Scientist: This site mixes exposed nonpolar side chains with charged loops, so a binder has to cover the greasy parts without stranding a charge. The target is the bifunctional adenosylcobalamin biosynthesis protein from Psychromonas.

The target sequence is: MVQLFIGGVRSGKSDAAEDLLLELTKNNALKPAYIATSIAFGEETIERIKLHQQNRELRFGQPITTHELNYQTLDLLSVLKSLDKPDNIVLIECLSTWVGWYLSLENTLQENLAIMAEQQTALLAFLKDAKCHVIIVTGEVGCGLIGETPLQRRYADQLGKLNQKVAAISEQVYLLTAGLKQQLK

The starting minibinder is: GKTQAQLMLEEAKELKEQAKEDASIMLPLARLRFLFFVEAVNNEEEDPDEIERIYRAINRLFREAIRELSEENYEKYEALRKKYGEEYFSDDEQ

Co-folded model of the target and the binder:
Amino acid sequence: MVQLFIGGVRSGKSDAAEDLLLELTKNNALKPAYIATSIAFGEETIERIKLHQQNRELRFGQPITTHELNYQTLDLLSVLKSLDKPDNIVLIECLSTWVGWYLSLENTLQENLAIMAEQQTALLAFLKDAKCHVIIVTGEVGCGLIGETPLQRRYADQLGKLNQKVAAISEQVYLLTAGLKQQLK
Amino acid sequence: GKTQAQLMLEEAKELKEQAKEDASIMLPLARLRFLFFVEAVNNEEEDPDEIERIYRAINRLFREAIRELSEENYEKYEALRKKYGEEYFSDDEQ
């Protein structure tokens, strides 16, 4: 069962997804896990990550497994497969950063696009057959800064296309605007 | 403490100085410029005006780094653009 939350900056998309995670965890005795994508710079960023994890555990009133991913590990699919059990519920936050990382790898642009396409295909295949519950947060294309470079515009195009494909296989899709949740699917 | 955006600006400043001595650093600087854009469009915790200020600052640092390359290092930089893809390094796309 896959549910998708879409929104711009400060739309409330993360809060809404976390509210659903908390609700389903408590009401169905599920085992929650976070998959967090971040850009980690130095030791101060590590401390910020620890604080975010502690705050989530306080909100839930129990420990929650968190998988911190970055552009060096690129292991979203391996983590998802390890969590693919009916008792598990996984929050992925977020597809937007995950797409950006493939475009930032130290390869040629064409190599990076090929790697990204393979990983997106594998993600979609996983989501179609997932035994675990999956909640996904993603960014709406074009919200915030205007794409002023060709790479930024390619990023927006790639993210928009991925969002369409994920939405097509999701059971429910929500758009967050100004903290208000609108069900699209 | 410093925000994620401020840490990225500090890294951009450091890479710009390193690029003066080693043109290959222009690639990680270009990557950082793009990663900041990704951070900026996903950041929900920081002041949007500060995010835009830092975005403009990082882009300015990138252009300054190119302008400050020696003739020899500029040739190496052009080789990086050709090898890795023009899109990583371009600002204008008309």

Colleague: Every structure and binding effect we discuss is a prediction, with no measurement behind it.

Scientist: What happens with the binder mutations F34R and E87Q?

Colleague: That design ranks far worse. F34, on helix 2, originally nestles among the target's G100, L103, L151, Q152 and Y155, while the loop residue E87 forms a salt bridge with target R154. The mutant has no reliable placement, so its contacts are unknown. Burying a charge and neutralizing a salt bridge are both plausible costs.

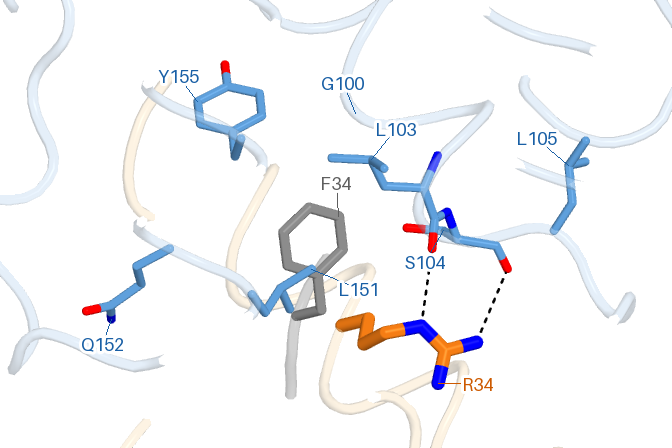
F34R is shown near target L103, L151 and Y155, with the old side chain gray, the new one orange and target residues blue. Dashes in these pictures mark polar contacts in a single prediction; the text goes by what most predictions agree on, which may be fewer bonds.

Scientist: And E39F with Y88R?

Colleague: The pair is predicted to boost binding and is carried forward. Position 39, on helix 2, only grazes target I39 either way. In the loop, Y88 lies against target L109 and L151 and hydrogen bonds to N112 and the L103 backbone, whereas R88 bonds to the L105 backbone. Arginine suits exposed carbonyls, but these contacts don't clearly explain the gain or say which mutation supplies it.

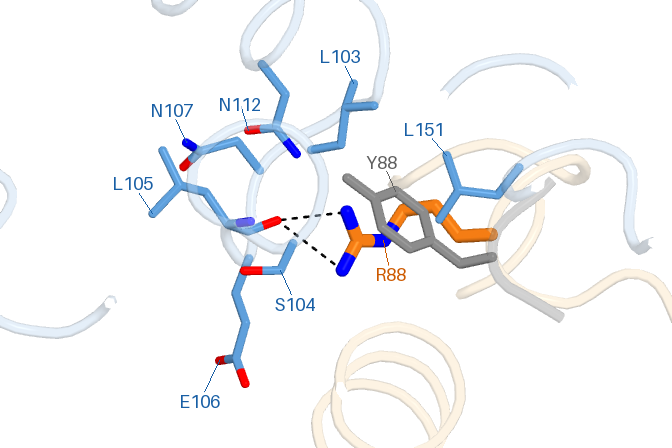
Y88R is shown with target L103, L105, N112 and L151.

Scientist: What about F62W and R88F on that background?

Colleague: The ranking is essentially unchanged, so neither is kept. Position 62, on helix 3, has no lasting target contact with either ring. F88 trades the backbone hydrogen bond for contact with target L151, which suggests this position has more than one workable arrangement.

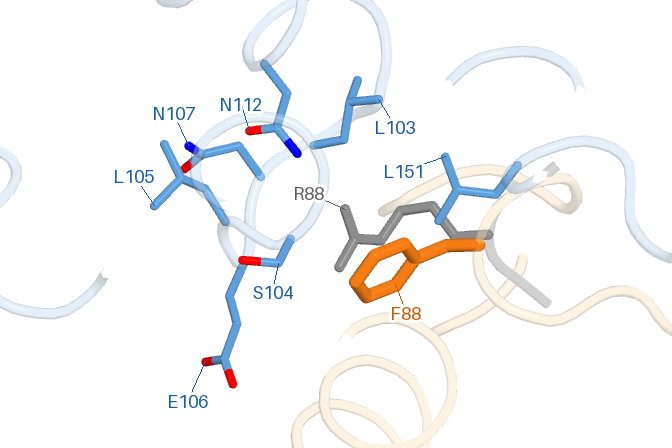
R88F is shown with target L105, N107 and L151.

Scientist: How do E44Q and Y84W fare?

Colleague: They are expected to hurt. The binder's loop residue E44 touches target V9 and R10, hydrogen bonds with R10 and forms a salt bridge with K13. Q44 retains only a bond to the R10 backbone. On helix 4, W84 meets target E106 and N107 just as tyrosine does. The lost charge is the more visible cause, though tryptophan may contribute.

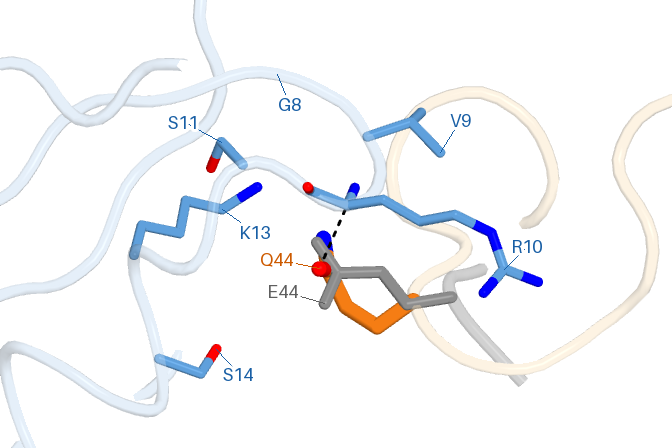
E44Q is shown with target V9, R10 and K13.

Scientist: What do L27R and F37S do?

Colleague: They give a much poorer predicted binder. Both lie on helix 2. F37 spans target C143, L145, Q152 and Y155, while serine reaches only Q152, with a hydrogen bond. R27 largely loses leucine's contact with target E106, despite their opposite charges. One likely lesson is that a small polar group cannot replace a ring's broad coverage.

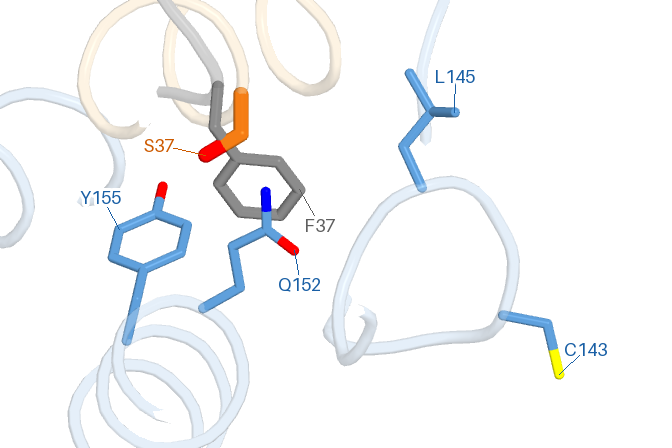
F37S is shown with target C143, L145, Q152 and Y155.

Scientist: Suppose we take K2H with Y84S?

Colleague: That ranks worse. Position 2, near the binder's N terminus, hardly meets the target with either side chain. S84 gives up tyrosine's contact with target E106 and N107 and merely brushes T108 and L109. Serine is probably too short to cover that loop.

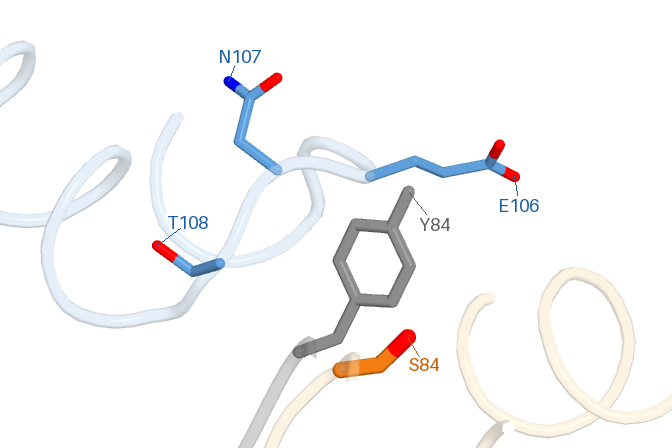
Y84S is shown with target E106, N107 and T108.

Scientist: And Q4S together with Y84W?

Colleague: These are predicted to diminish binding. Q4, on helix 1, rests against target A40 and F41 and hydrogen bonds to the F41 backbone, and the shorter serine loses all of that. W84 again preserves tyrosine's contacts, but it appears in two poorer designs, so it cannot be assumed harmless.

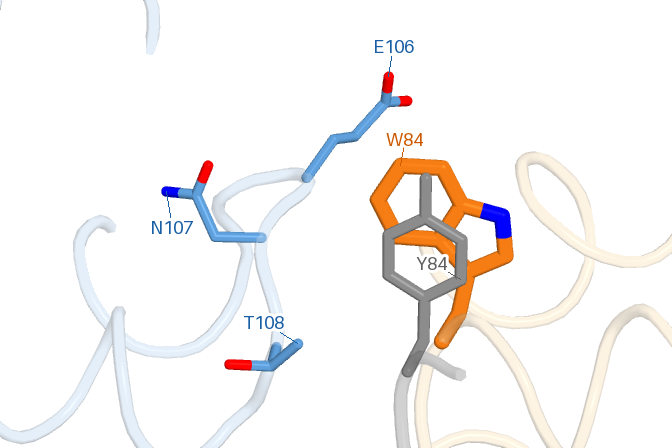
Y84W is shown with target E106, N107 and T108.

Scientist: What comes of F34L and Y84V?

Colleague: The design ranks far worse. L34 still meets target L103, S104 and L151, and touches Q152, but no longer reaches G100 or Y155. V84 only skims the target loop that tyrosine covers. Both positions stay hydrophobic while losing a ring, so size and shape probably matter here.

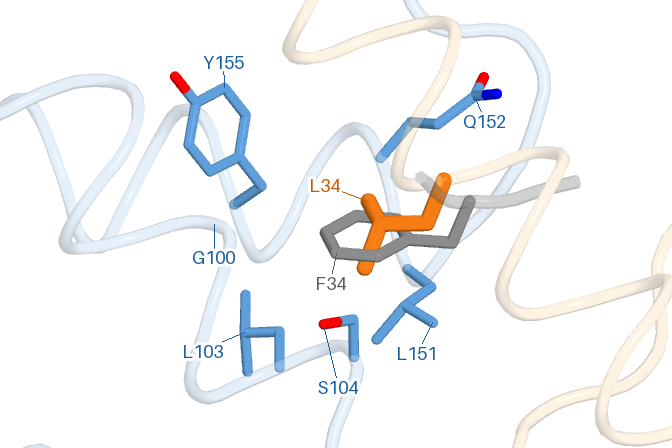
F34L is shown with target G100, L103, L151 and Y155.

Scientist: How about L7D and R31K?

Colleague: They make little predicted difference and are not kept. On helix 1, position 7 shifts from target E44 to G42. On helix 2, K31 keeps arginine's contacts with target Y71, S104 and E106, without the hydrogen bond to the S104 backbone, so that bond looks dispensable. Binder Q4 also lets go of target F41, which cautions against blaming that loss alone for the Q4S result.

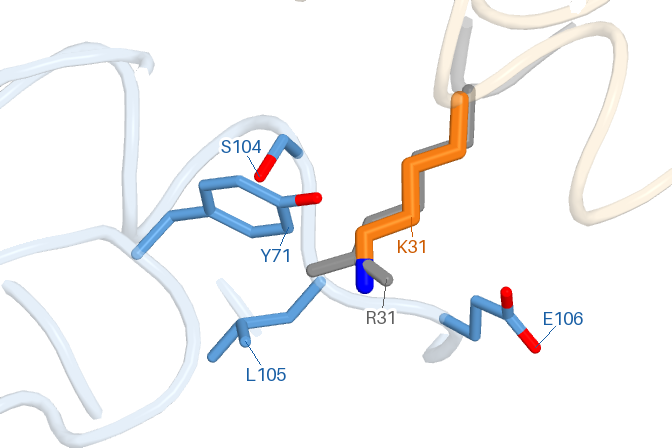
R31K is shown with target Y71, S104 and E106.

Scientist: What if the charges are reversed with K83E and E87K?

Colleague: That is expected to hurt badly. Position 83, on helix 4, stays at the fringe of target T108. E87 lies against target L109 and P150 and pairs with R154, whereas K87 holds no lasting contact. Repulsion from R154 is a reasonable inference, and the earlier E87Q design also fits a preference for an acid.

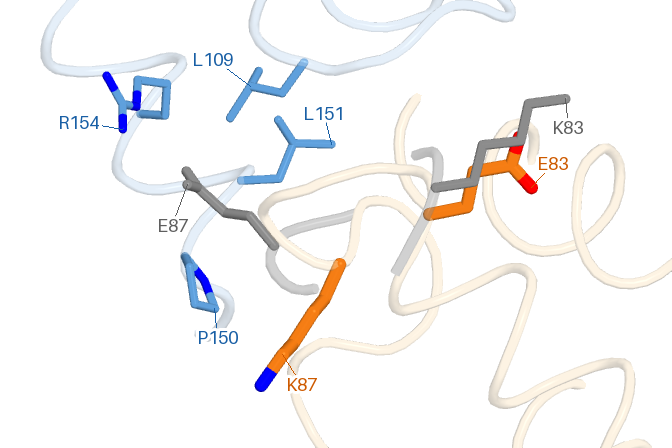
E87K and K83E are shown with target L109, P150, L151 and R154.

Scientist: And V41N with E93D?

Colleague: The ranking holds about level, and the best design so far stands. V41, on helix 2, touches target C143, while asparagine meets G144 and L145 and hydrogen bonds to the L145 backbone. That bond may offset the cost of a polar group there. Position 93, in the binder's tail, goes from slight contact with target E148 to nothing persistent.

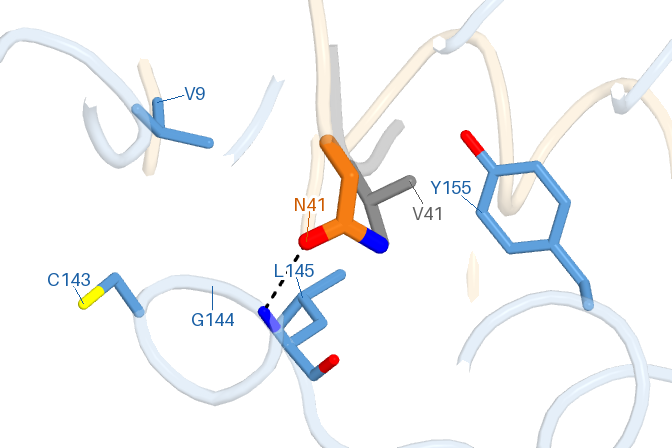
V41N is shown with target C143, G144 and L145.

Scientist: Where do K2E and L35A leave things?

Colleague: With a poorer predicted binder. L35, on helix 2, fills the space between target I39, Y71 and S104, but alanine touches only F41. Binder Q4 and M8 lose their hold on target F41 too. E2 drops contacts that were already marginal, so the missing leucine bulk seems the likelier cause.

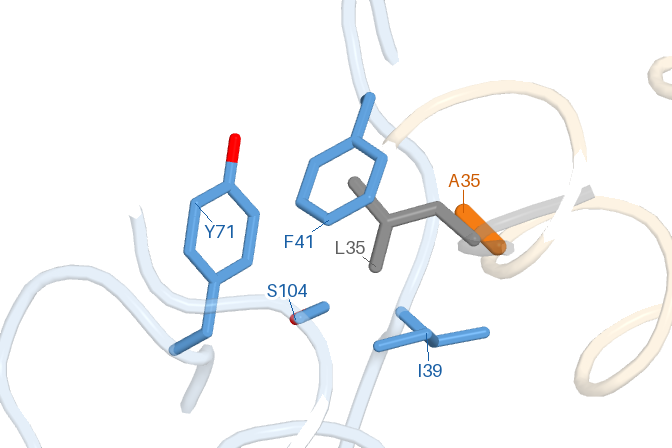
L35A is shown with target I39, F41, Y71 and S104.

Scientist: What about F34I and V41L?

Colleague: They are predicted to diminish binding sharply. I34 keeps target S104 and L151 but loses G100, L103 and Y155. L41 moves from target C143 to L145 and Y155, and binder N42 loses its hydrogen bond to Y155. A branched side chain apparently fills the phenylalanine's hollow poorly, though V41L may share the blame.

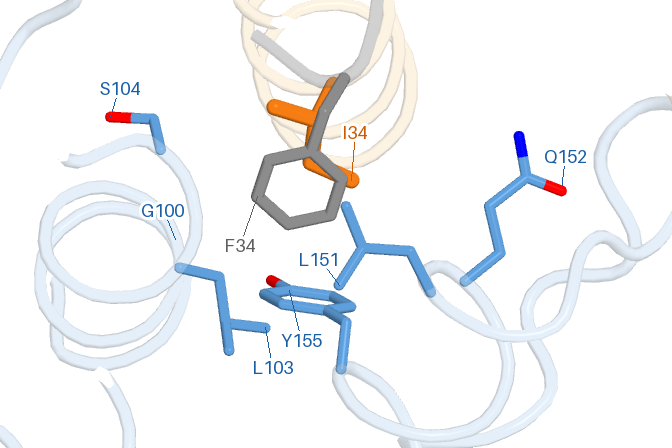
F34I is shown with target G100, L103, L151 and Y155.

Scientist: How does E14K with Y55R do?

Colleague: It ranks better and becomes the best design so far. On helix 3, Y55 touches target L145 and hydrogen bonds to Q152, while R55 instead forms a salt bridge with E148. Binder V41 also gains contact with target Y155. Position 14, on helix 1, has no persistent target contact before or after. The new charge pair is a plausible explanation, although nothing isolates it from E14K.

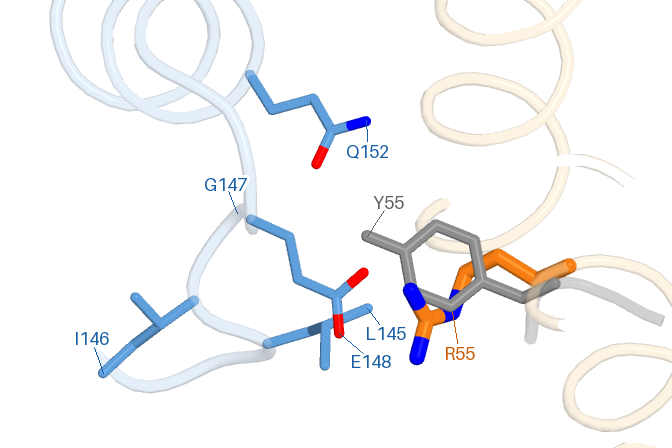
Y55R is shown with target L145, E148 and Q152.

Scientist: And L7I with F34L on top of that?

Colleague: This is a far poorer predicted binder. I7 keeps target E44 but exchanges F41 for R48, and binder Q4 loses its contacts with target F41 and T45. L34 once more falls short of target G100 and Y155. Seeing F34L fare badly alongside different mutations strengthens the case for the ring.

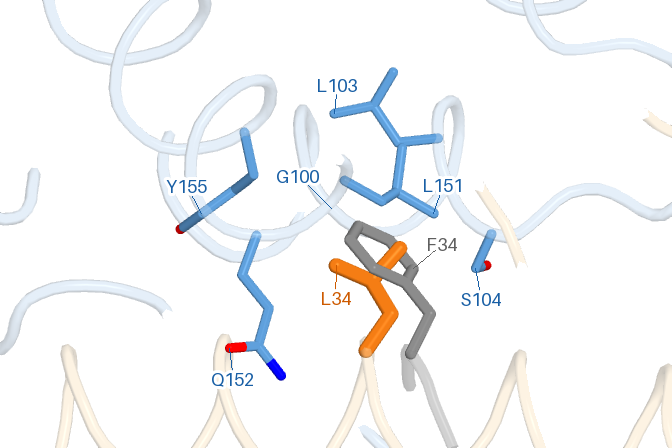
F34L is shown with target G100, S104, Q152 and Y155.

Scientist: Which design comes out on top overall?

Colleague: The one carrying E14K, E39F, Y55R and Y88R, which ranks far better than the start and has a confidently predicted interface.

Its sequence is: GKTQAQLMLEEAKKLKEQAKEDASIMLPLARLRFLFFVFAVNNEEEDPDEIERIRRAINRLFREAIRELSEENYEKYEALRKKYGEERFSDDEQ

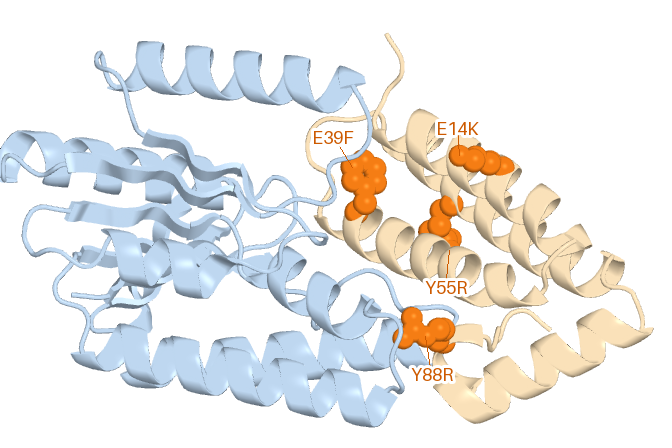
The final complex is shown with the target pale blue, the binder pale orange and side chains that differ from the start as orange spheres.

Scientist: So what does this target want from a binder?

Colleague: The predictions favor a nonpolar face on helix 2, with F34 reaching from target G100 and L103 to Y155, F37 covering L145 and Q152, and L35 filling in beside I39 and Y71. Around that core they favor binder E44 opposite target K13, R55 opposite E148, Y84 against E106 and N107, and Q4 beside A40 and F41. An acid is also preferred at binder position 87, although its salt bridge with target R154 is absent from the final model.

Binder positions 31, 41 and 88 appear more tolerant, with arginine at 88 bonding to the target's backbone in the best design. Since the mutations come in pairs, each assignment is an inference. The predictions argue against replacing F34, shrinking L35, F37 or Y84, and neutralizing or reversing the acids at 44 and 87.